# Designing a minibinder for a DUF3891 protein

The target is a DUF3891 domain-containing protein from Bacillaceae.

Target sequence: MIVNDFGDYYELIDQHEHARVSWCLAKEWGDAALEKEPLYEEVLQAIRHHDRAWIPLDQSPTINMEKGAPHSFTDYPETKKLAAYQKGIEEVTAMHKYSGLLVSLHYSSFFGESSSKEGQIFLRSEEKRQKWLRKELIEEEMEGRKEEWHLSLLQFCDDLSLYACMNKPGAAKEEEINWFKHGFRHTFPFLNEDVIYPLYRTNQEITLQPFPLKRRVTVSIQGKKVRKRTIERDGLEIAFANAESCERVLTFC

Starting binder sequence: GMSPTGMRYEIRILSRELIDNKTLLKNPRKKLARLKSDYKANRGSMSEAERAAARAKIRQVARQVRAVEKDVRELRAAIRALQDALAQ

All structures and binding outcomes here are computed predictions, not experimental measurements.

Candidate 1. In the binder's first helix, R16 rests against target F110 and W179 and forms a salt bridge with D159, close to the like-charged R185. What follows from swapping R to N at position 16?

Result: Predicted binding is greatly reduced, and the starting design remains the incumbent, the best so far. N16 holds no steady contact, the binder shifts, and its R12, E17 and I19 each lose a contact. Asparagine is probably too short to replace arginine against the aromatic rings, and it lacks the charge.

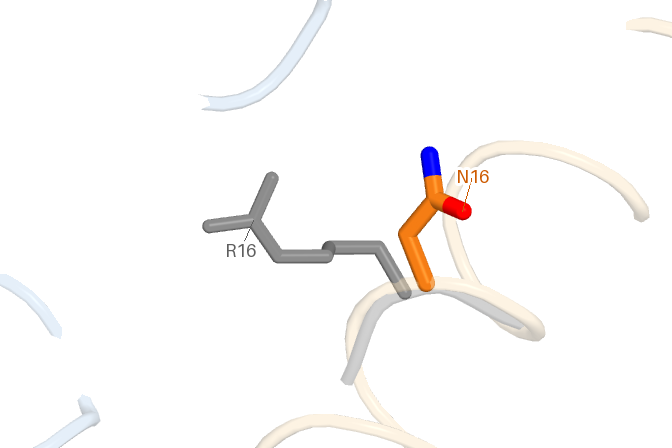
R to N at position 16, with the old binder overlaid on the new pose; old side chains are gray, new ones orange and target residues blue, though none is near enough to appear here. Only one of the repeated predictions is pictured each time, with dashes for its possible hydrogen bonds; the description keeps to bonds found in a majority of the models.

Candidate 2. Binder M7 has no steady target contact, while K31 hydrogen-bonds to the backbone of target N192 and pairs with D194. How does the design fare with M to L at position 7 and K to L at position 31?

Result: The pair reduces predicted binding and is dropped. L7 makes no steady contact, L31 only grazes target N192, E193 and D194, and contacts with target N178 and F184 disappear elsewhere. Losing lysine's polar bonds may contribute, but this candidate cannot separate the two swaps.

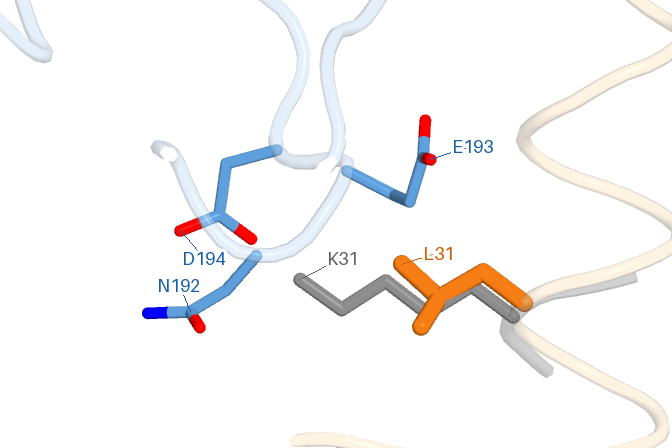
K to L at position 31, beside target N192, E193 and D194.

Candidate 3. Binder Y9 lies against target D75. What is the effect of Y to N at position 9?

Result: Predicted binding is unchanged, so the incumbent stays. N9 still meets D75, although binder E17 and L24 lose their contacts with target N178 and F184, respectively. The aromatic ring seems dispensable here.

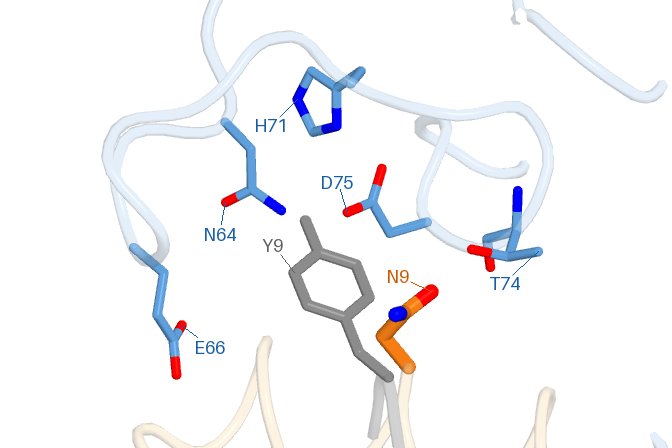
Y to N at position 9, with target N64, E66, H71, T74 and D75.

Candidate 4. Binder D20, in the first helix, sits against target R185 and forms a salt bridge with it. What happens when D to R at position 20 reverses the charge?

Result: Predicted binding is improved, and this becomes the incumbent. R20 forms a salt bridge with target D159 and lies along W179 and R185. Binder I19 gains target F111, while binder R16 draws away from target W179 and R185, and binder Y9 from target D75. Arginine's reach to an acid and an aromatic ring appears to outweigh the like charge of R185.

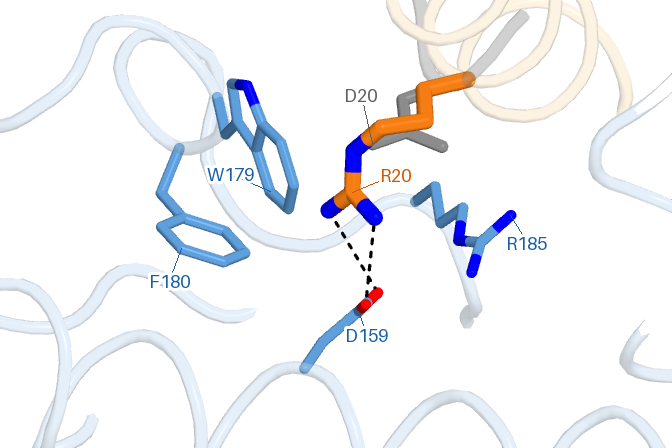
D to R at position 20, among target D159, W179, F180 and R185.

Candidate 5. Binder R16 now leans on target F110, and V68 in the second helix meets target H182. What comes of two conservative swaps, R to K at position 16 and V to I at position 68?

Result: Predicted binding is sharply reduced, and neither swap is kept. I68 still meets H182 and the backbone of binder G6 gains a hydrogen bond to target E66, but K16 only brushes target F73 and F110. Although the swaps are not separated, candidate 1 points toward position 16. Arginine's flat guanidinium group may suit this aromatic patch in a way that lysine's charge alone cannot.

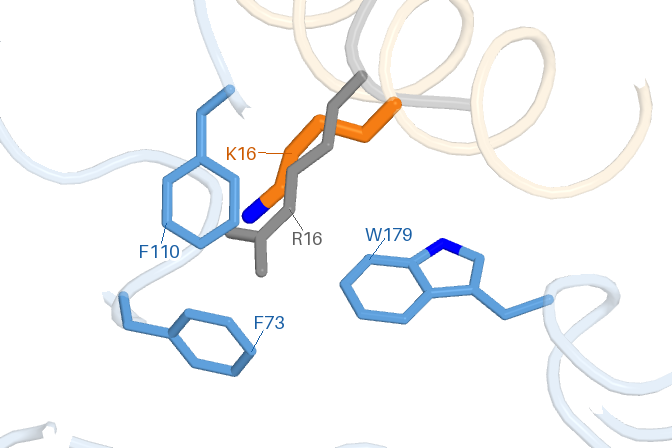
R to K at position 16, with target F73, F110 and W179.

Candidate 6. Binder Y9 now just skims target H71 and D75, while binder D71 forms a salt bridge with target K181 and a hydrogen bond with H182. What do Y to D at position 9 and D to T at position 71 do together?

Result: They improve predicted binding, and both enter the incumbent. D9 has no steady contact, and T71 keeps the hydrogen bond without the salt bridge. Binder L24 settles against target F184, while binder R12 loses its bond to the backbone of target Y76. Threonine's hydroxyl seems sufficient at H182, but the contacts do not clearly explain the gain or assign it to either swap.

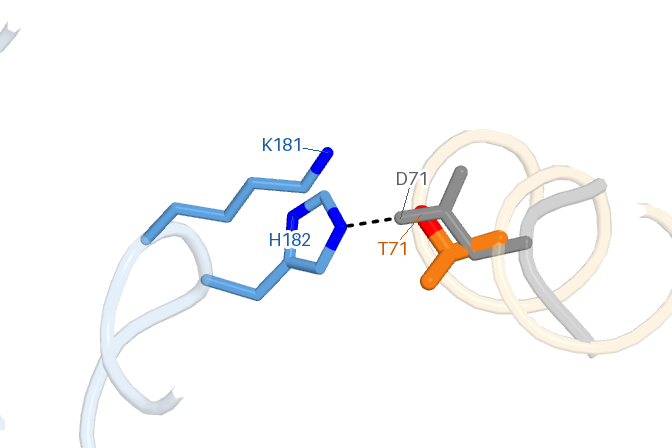
D to T at position 71, beside target K181 and H182.

Candidate 7. Binder K36, in the first helix, has no lasting contact with the target. Does K to E at position 36 matter?

Result: With predicted binding unchanged, the swap is left behind. E36 also finds no partner, which probably explains why either charge is tolerated.

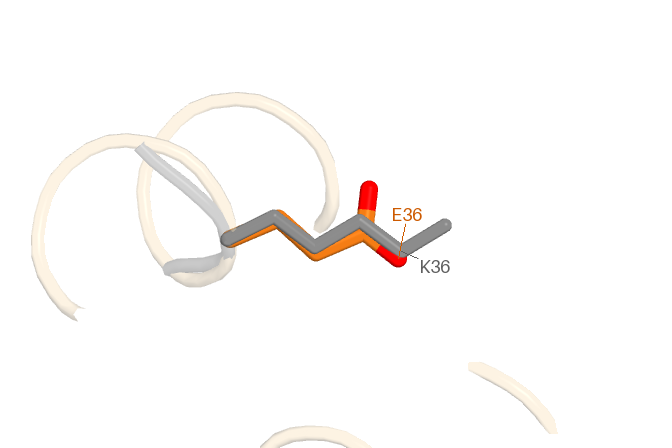
K to E at position 36, with no target residue near enough to draw.

Candidate 8. Binder S3, in the opening loop, hydrogen-bonds to target E66. What does S to K at position 3 bring?

Result: Predicted binding is unchanged, and S3 stays. K3 only grazes E66, which gains a bond to the backbone of binder G6 but also comes near the like-charged binder D9. A lysine on a loop may be too mobile to hold a salt bridge.

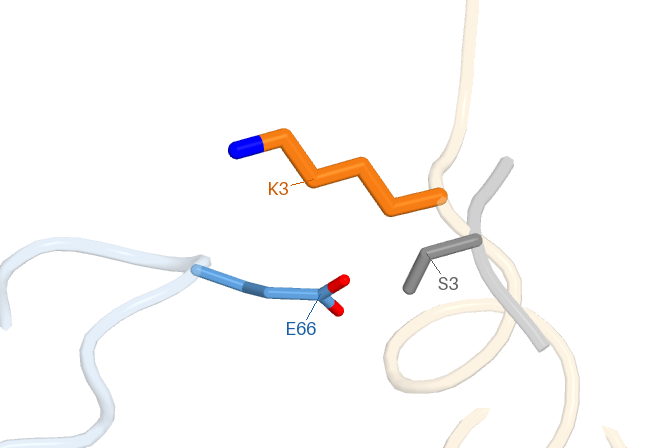
S to K at position 3, near target E66.

Candidate 9. Binder K31 still bonds to the backbone of target N192 and pairs with D194. How does K to L at position 31 fare alone?

Result: This time predicted binding is unchanged, and the incumbent stands. L31 gives up both bonds and only skims target N192, E193 and D194, so those bonds appear dispensable in this design. The loss in candidate 2 may therefore reflect the swap at position 7, the combination, or the earlier binder sequence.

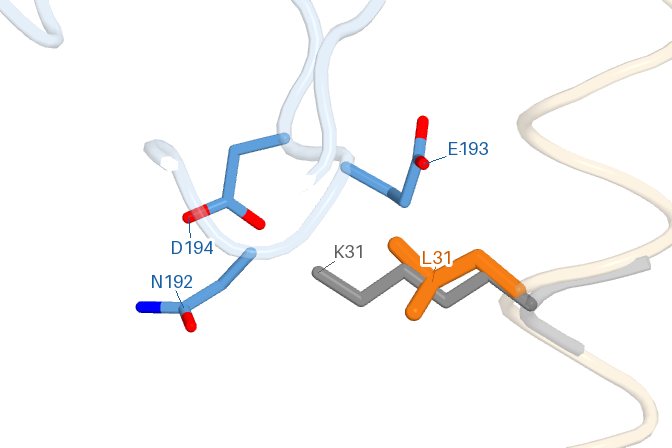
K to L at position 31, with target N192, E193 and D194.

Candidate 10. Binder K22 forms a salt bridge from the first helix to target E113. What follows from K to N at position 22?

Result: The swap leaves predicted binding unchanged and is not adopted. N22 has no steady contact. The bridge may be worth little, as is common when water competes for both charges.

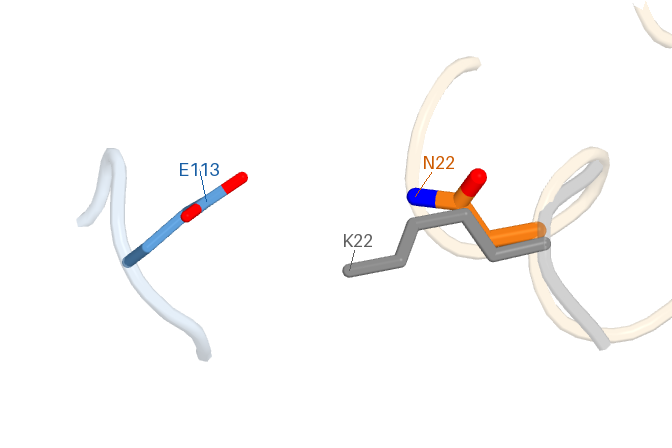
K to N at position 22, near target E113.

Candidate 11. Binder N21 lightly touches target H182, and Q64 in the second helix hydrogen-bonds to target Y197. What happens with N to L at position 21 and Q to V at position 64?

Result: Predicted binding is unchanged, and neither is kept. L21 only brushes H182, V64 trades the hydrogen bond for glancing contact with target V195 and Y197, and binder I19 loses target F111. Neither hydrophobic side chain seems buried enough to help.

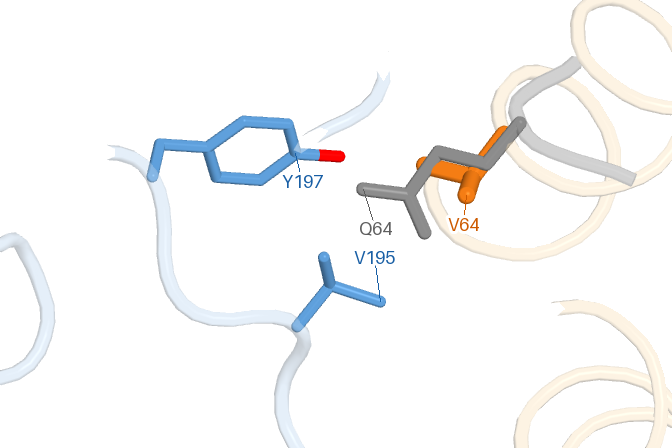
Q to V at position 64, beside target V195 and Y197.

Candidate 12. Binder A67, in the second helix, just reaches target H182. What is the effect of A to L at position 67?

Result: The incumbent holds, as predicted binding is unchanged. L67 makes the same faint contact, suggesting that its extra bulk finds no pocket to fill.

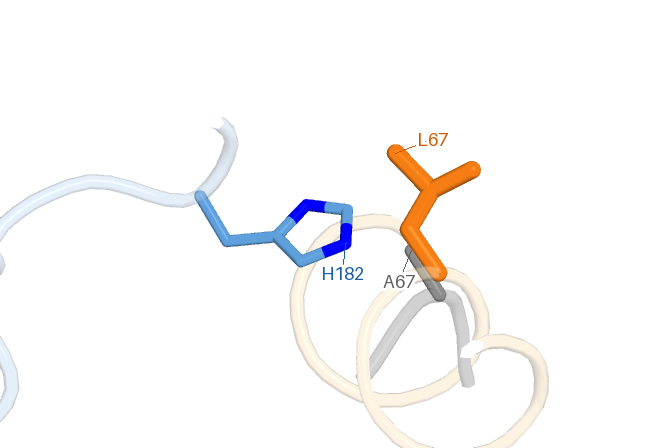
A to L at position 67, near target H182.

Candidate 13. Binder K22 remains paired with target E113. How does an aromatic swap, K to Y at position 22, fare?

Result: Predicted binding is again unchanged, and K22 stays. Y22 finds no steady partner. Since lysine, asparagine and tyrosine perform alike, this position probably contributes little.

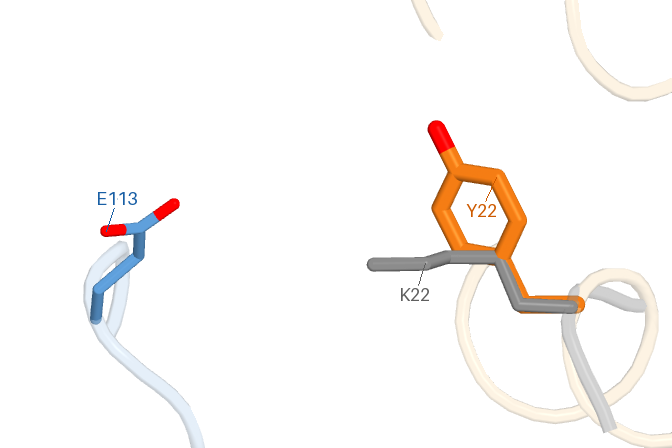
K to Y at position 22, with target E113.

Candidate 14. Binder R12 currently lies against target E78. What comes of R to H at position 12?

Result: Predicted binding is unchanged, so the swap is set aside. H12 rests on target T74 and hydrogen-bonds to K81, while binder E17 gains contact with target N178. One set of contacts seems to replace another of similar worth.

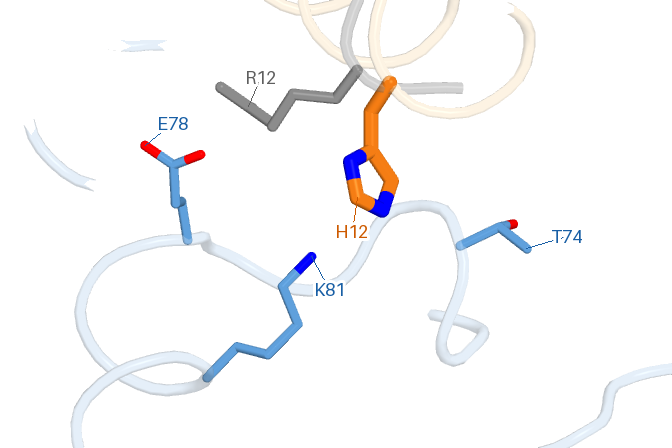
R to H at position 12, among target T74, E78 and K81.

Candidate 15. Binder P28 sits within the first helix and grazes target V195. What does P to T at position 28 do?

Result: Predicted binding is improved, and T28 joins the incumbent. It too only grazes V195. Elsewhere, binder E17 gains target N178 and binder D9 meets the like-charged target D75, while contacts with target F111 and F184 and a hydrogen bond to T187 are lost. These changes offer no clear explanation. Proline lacks the backbone NH used in helical hydrogen bonds, so replacing it may let the helix settle more favorably.

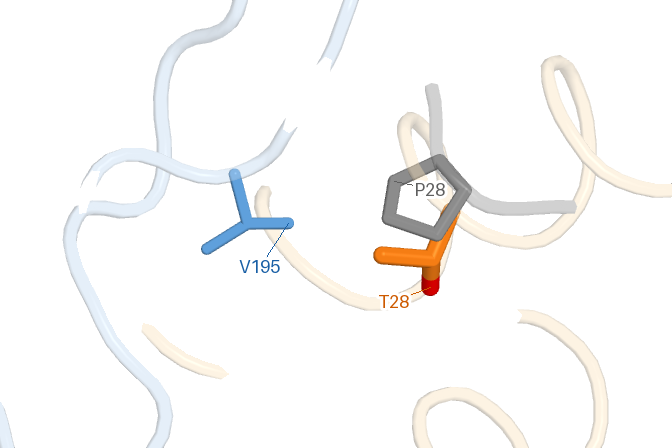
P to T at position 28, near target V195.

Candidate 16. Binder I13 touches target T74, while R20 pairs with target D159 and lies along W179 and R185. What follows from I to F at position 13 and R to H at position 20?

Result: Together they leave predicted binding unchanged and are not carried forward. F13 keeps T74 and adds packing and a backbone hydrogen bond with W179. H20 loses the salt bridge but nestles against target F180, F184 and R185, bonding to the backbones of G183 and R185. Binder R12 gains target D75, and binder R16 loses target F73. The new contacts may offset the lost ones, though each swap's share is unknown.

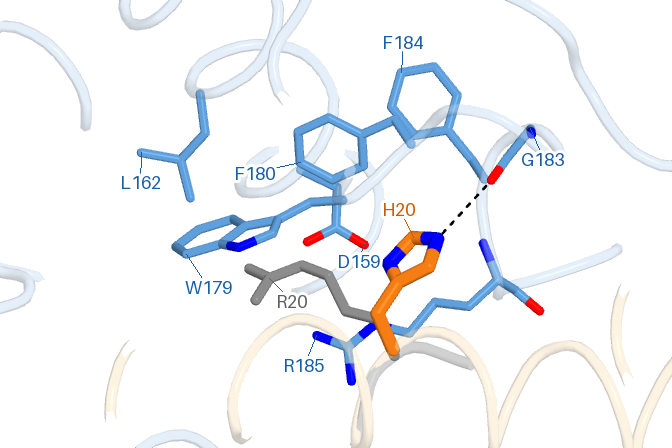
R to H at position 20, among target D159, W179, F180, G183, F184 and R185.

Candidate 17. Binder G6 has a faint contact with target E66, as Q83 does with target S114. What happens with G to N at position 6 and Q to L at position 83?

Result: Predicted binding is unchanged, and the incumbent stays. N6 lies against E66 and hydrogen-bonds to it, L83 has no steady contact, and binder T71 loses touch with target K181. The added bond may merely replace one to water.

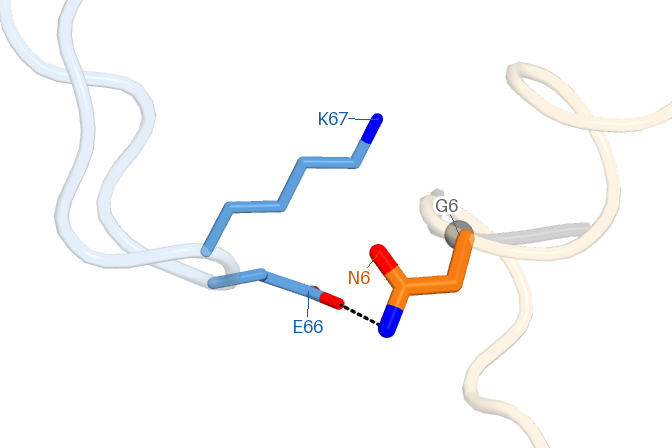
G to N at position 6, beside target E66 and K67.

The best design overall is candidate 15, whose predicted binding is greatly improved over the start and whose interface is modelled with confidence. It carries Y to D at position 9, D to R at position 20, P to T at position 28 and D to T at position 71.

Final binder sequence: GMSPTGMRDEIRILSRELIRNKTLLKNTRKKLARLKSDYKANRGSMSEAERAAARAKIRQVARQVRAVEKTVRELRAAIRALQDALAQ

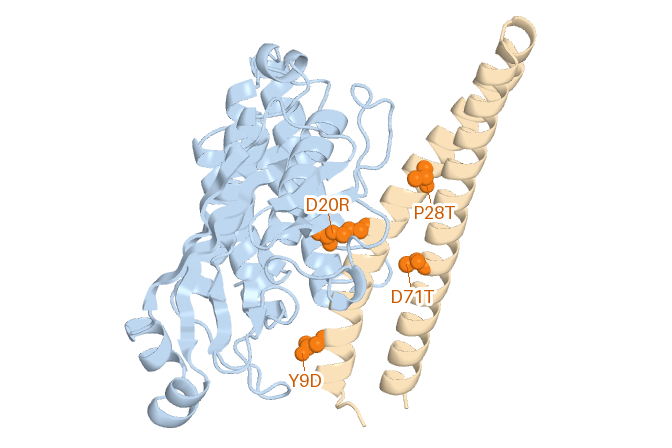
The final complex, with the target pale blue, the binder pale orange and side chains that differ from the start as orange spheres.

For this target, the predictions favor a first helix that lays long side chains across aromatic and charged residues. The clearest preference is for arginine at binder position 16, which in the final model meets target F73, F110 and W179 and hydrogen-bonds to Y85. At position 20, arginine reaching target D159 and W179 is favored over aspartate, while histidine is tolerated alongside binder F13. Around these, binder E17, I19, T23 and L24 cover target W179, F110, R185 and H182, though no swap tests them.

Threonine is favored over proline at binder position 28, perhaps for the helix's sake. On the second helix, V68 and T71 meet target H182, and a small hydrogen-bonding side chain appears sufficient at 71, although its predicted gain comes only in company with D9.

The predictions argue most strongly against replacing binder R16, probably even with lysine. They show no benefit from adding hydrophobic bulk at the lightly touching positions 21, 64 and 67, and little reliance on the salt bridges from positions 22 and 31 when each is removed alone.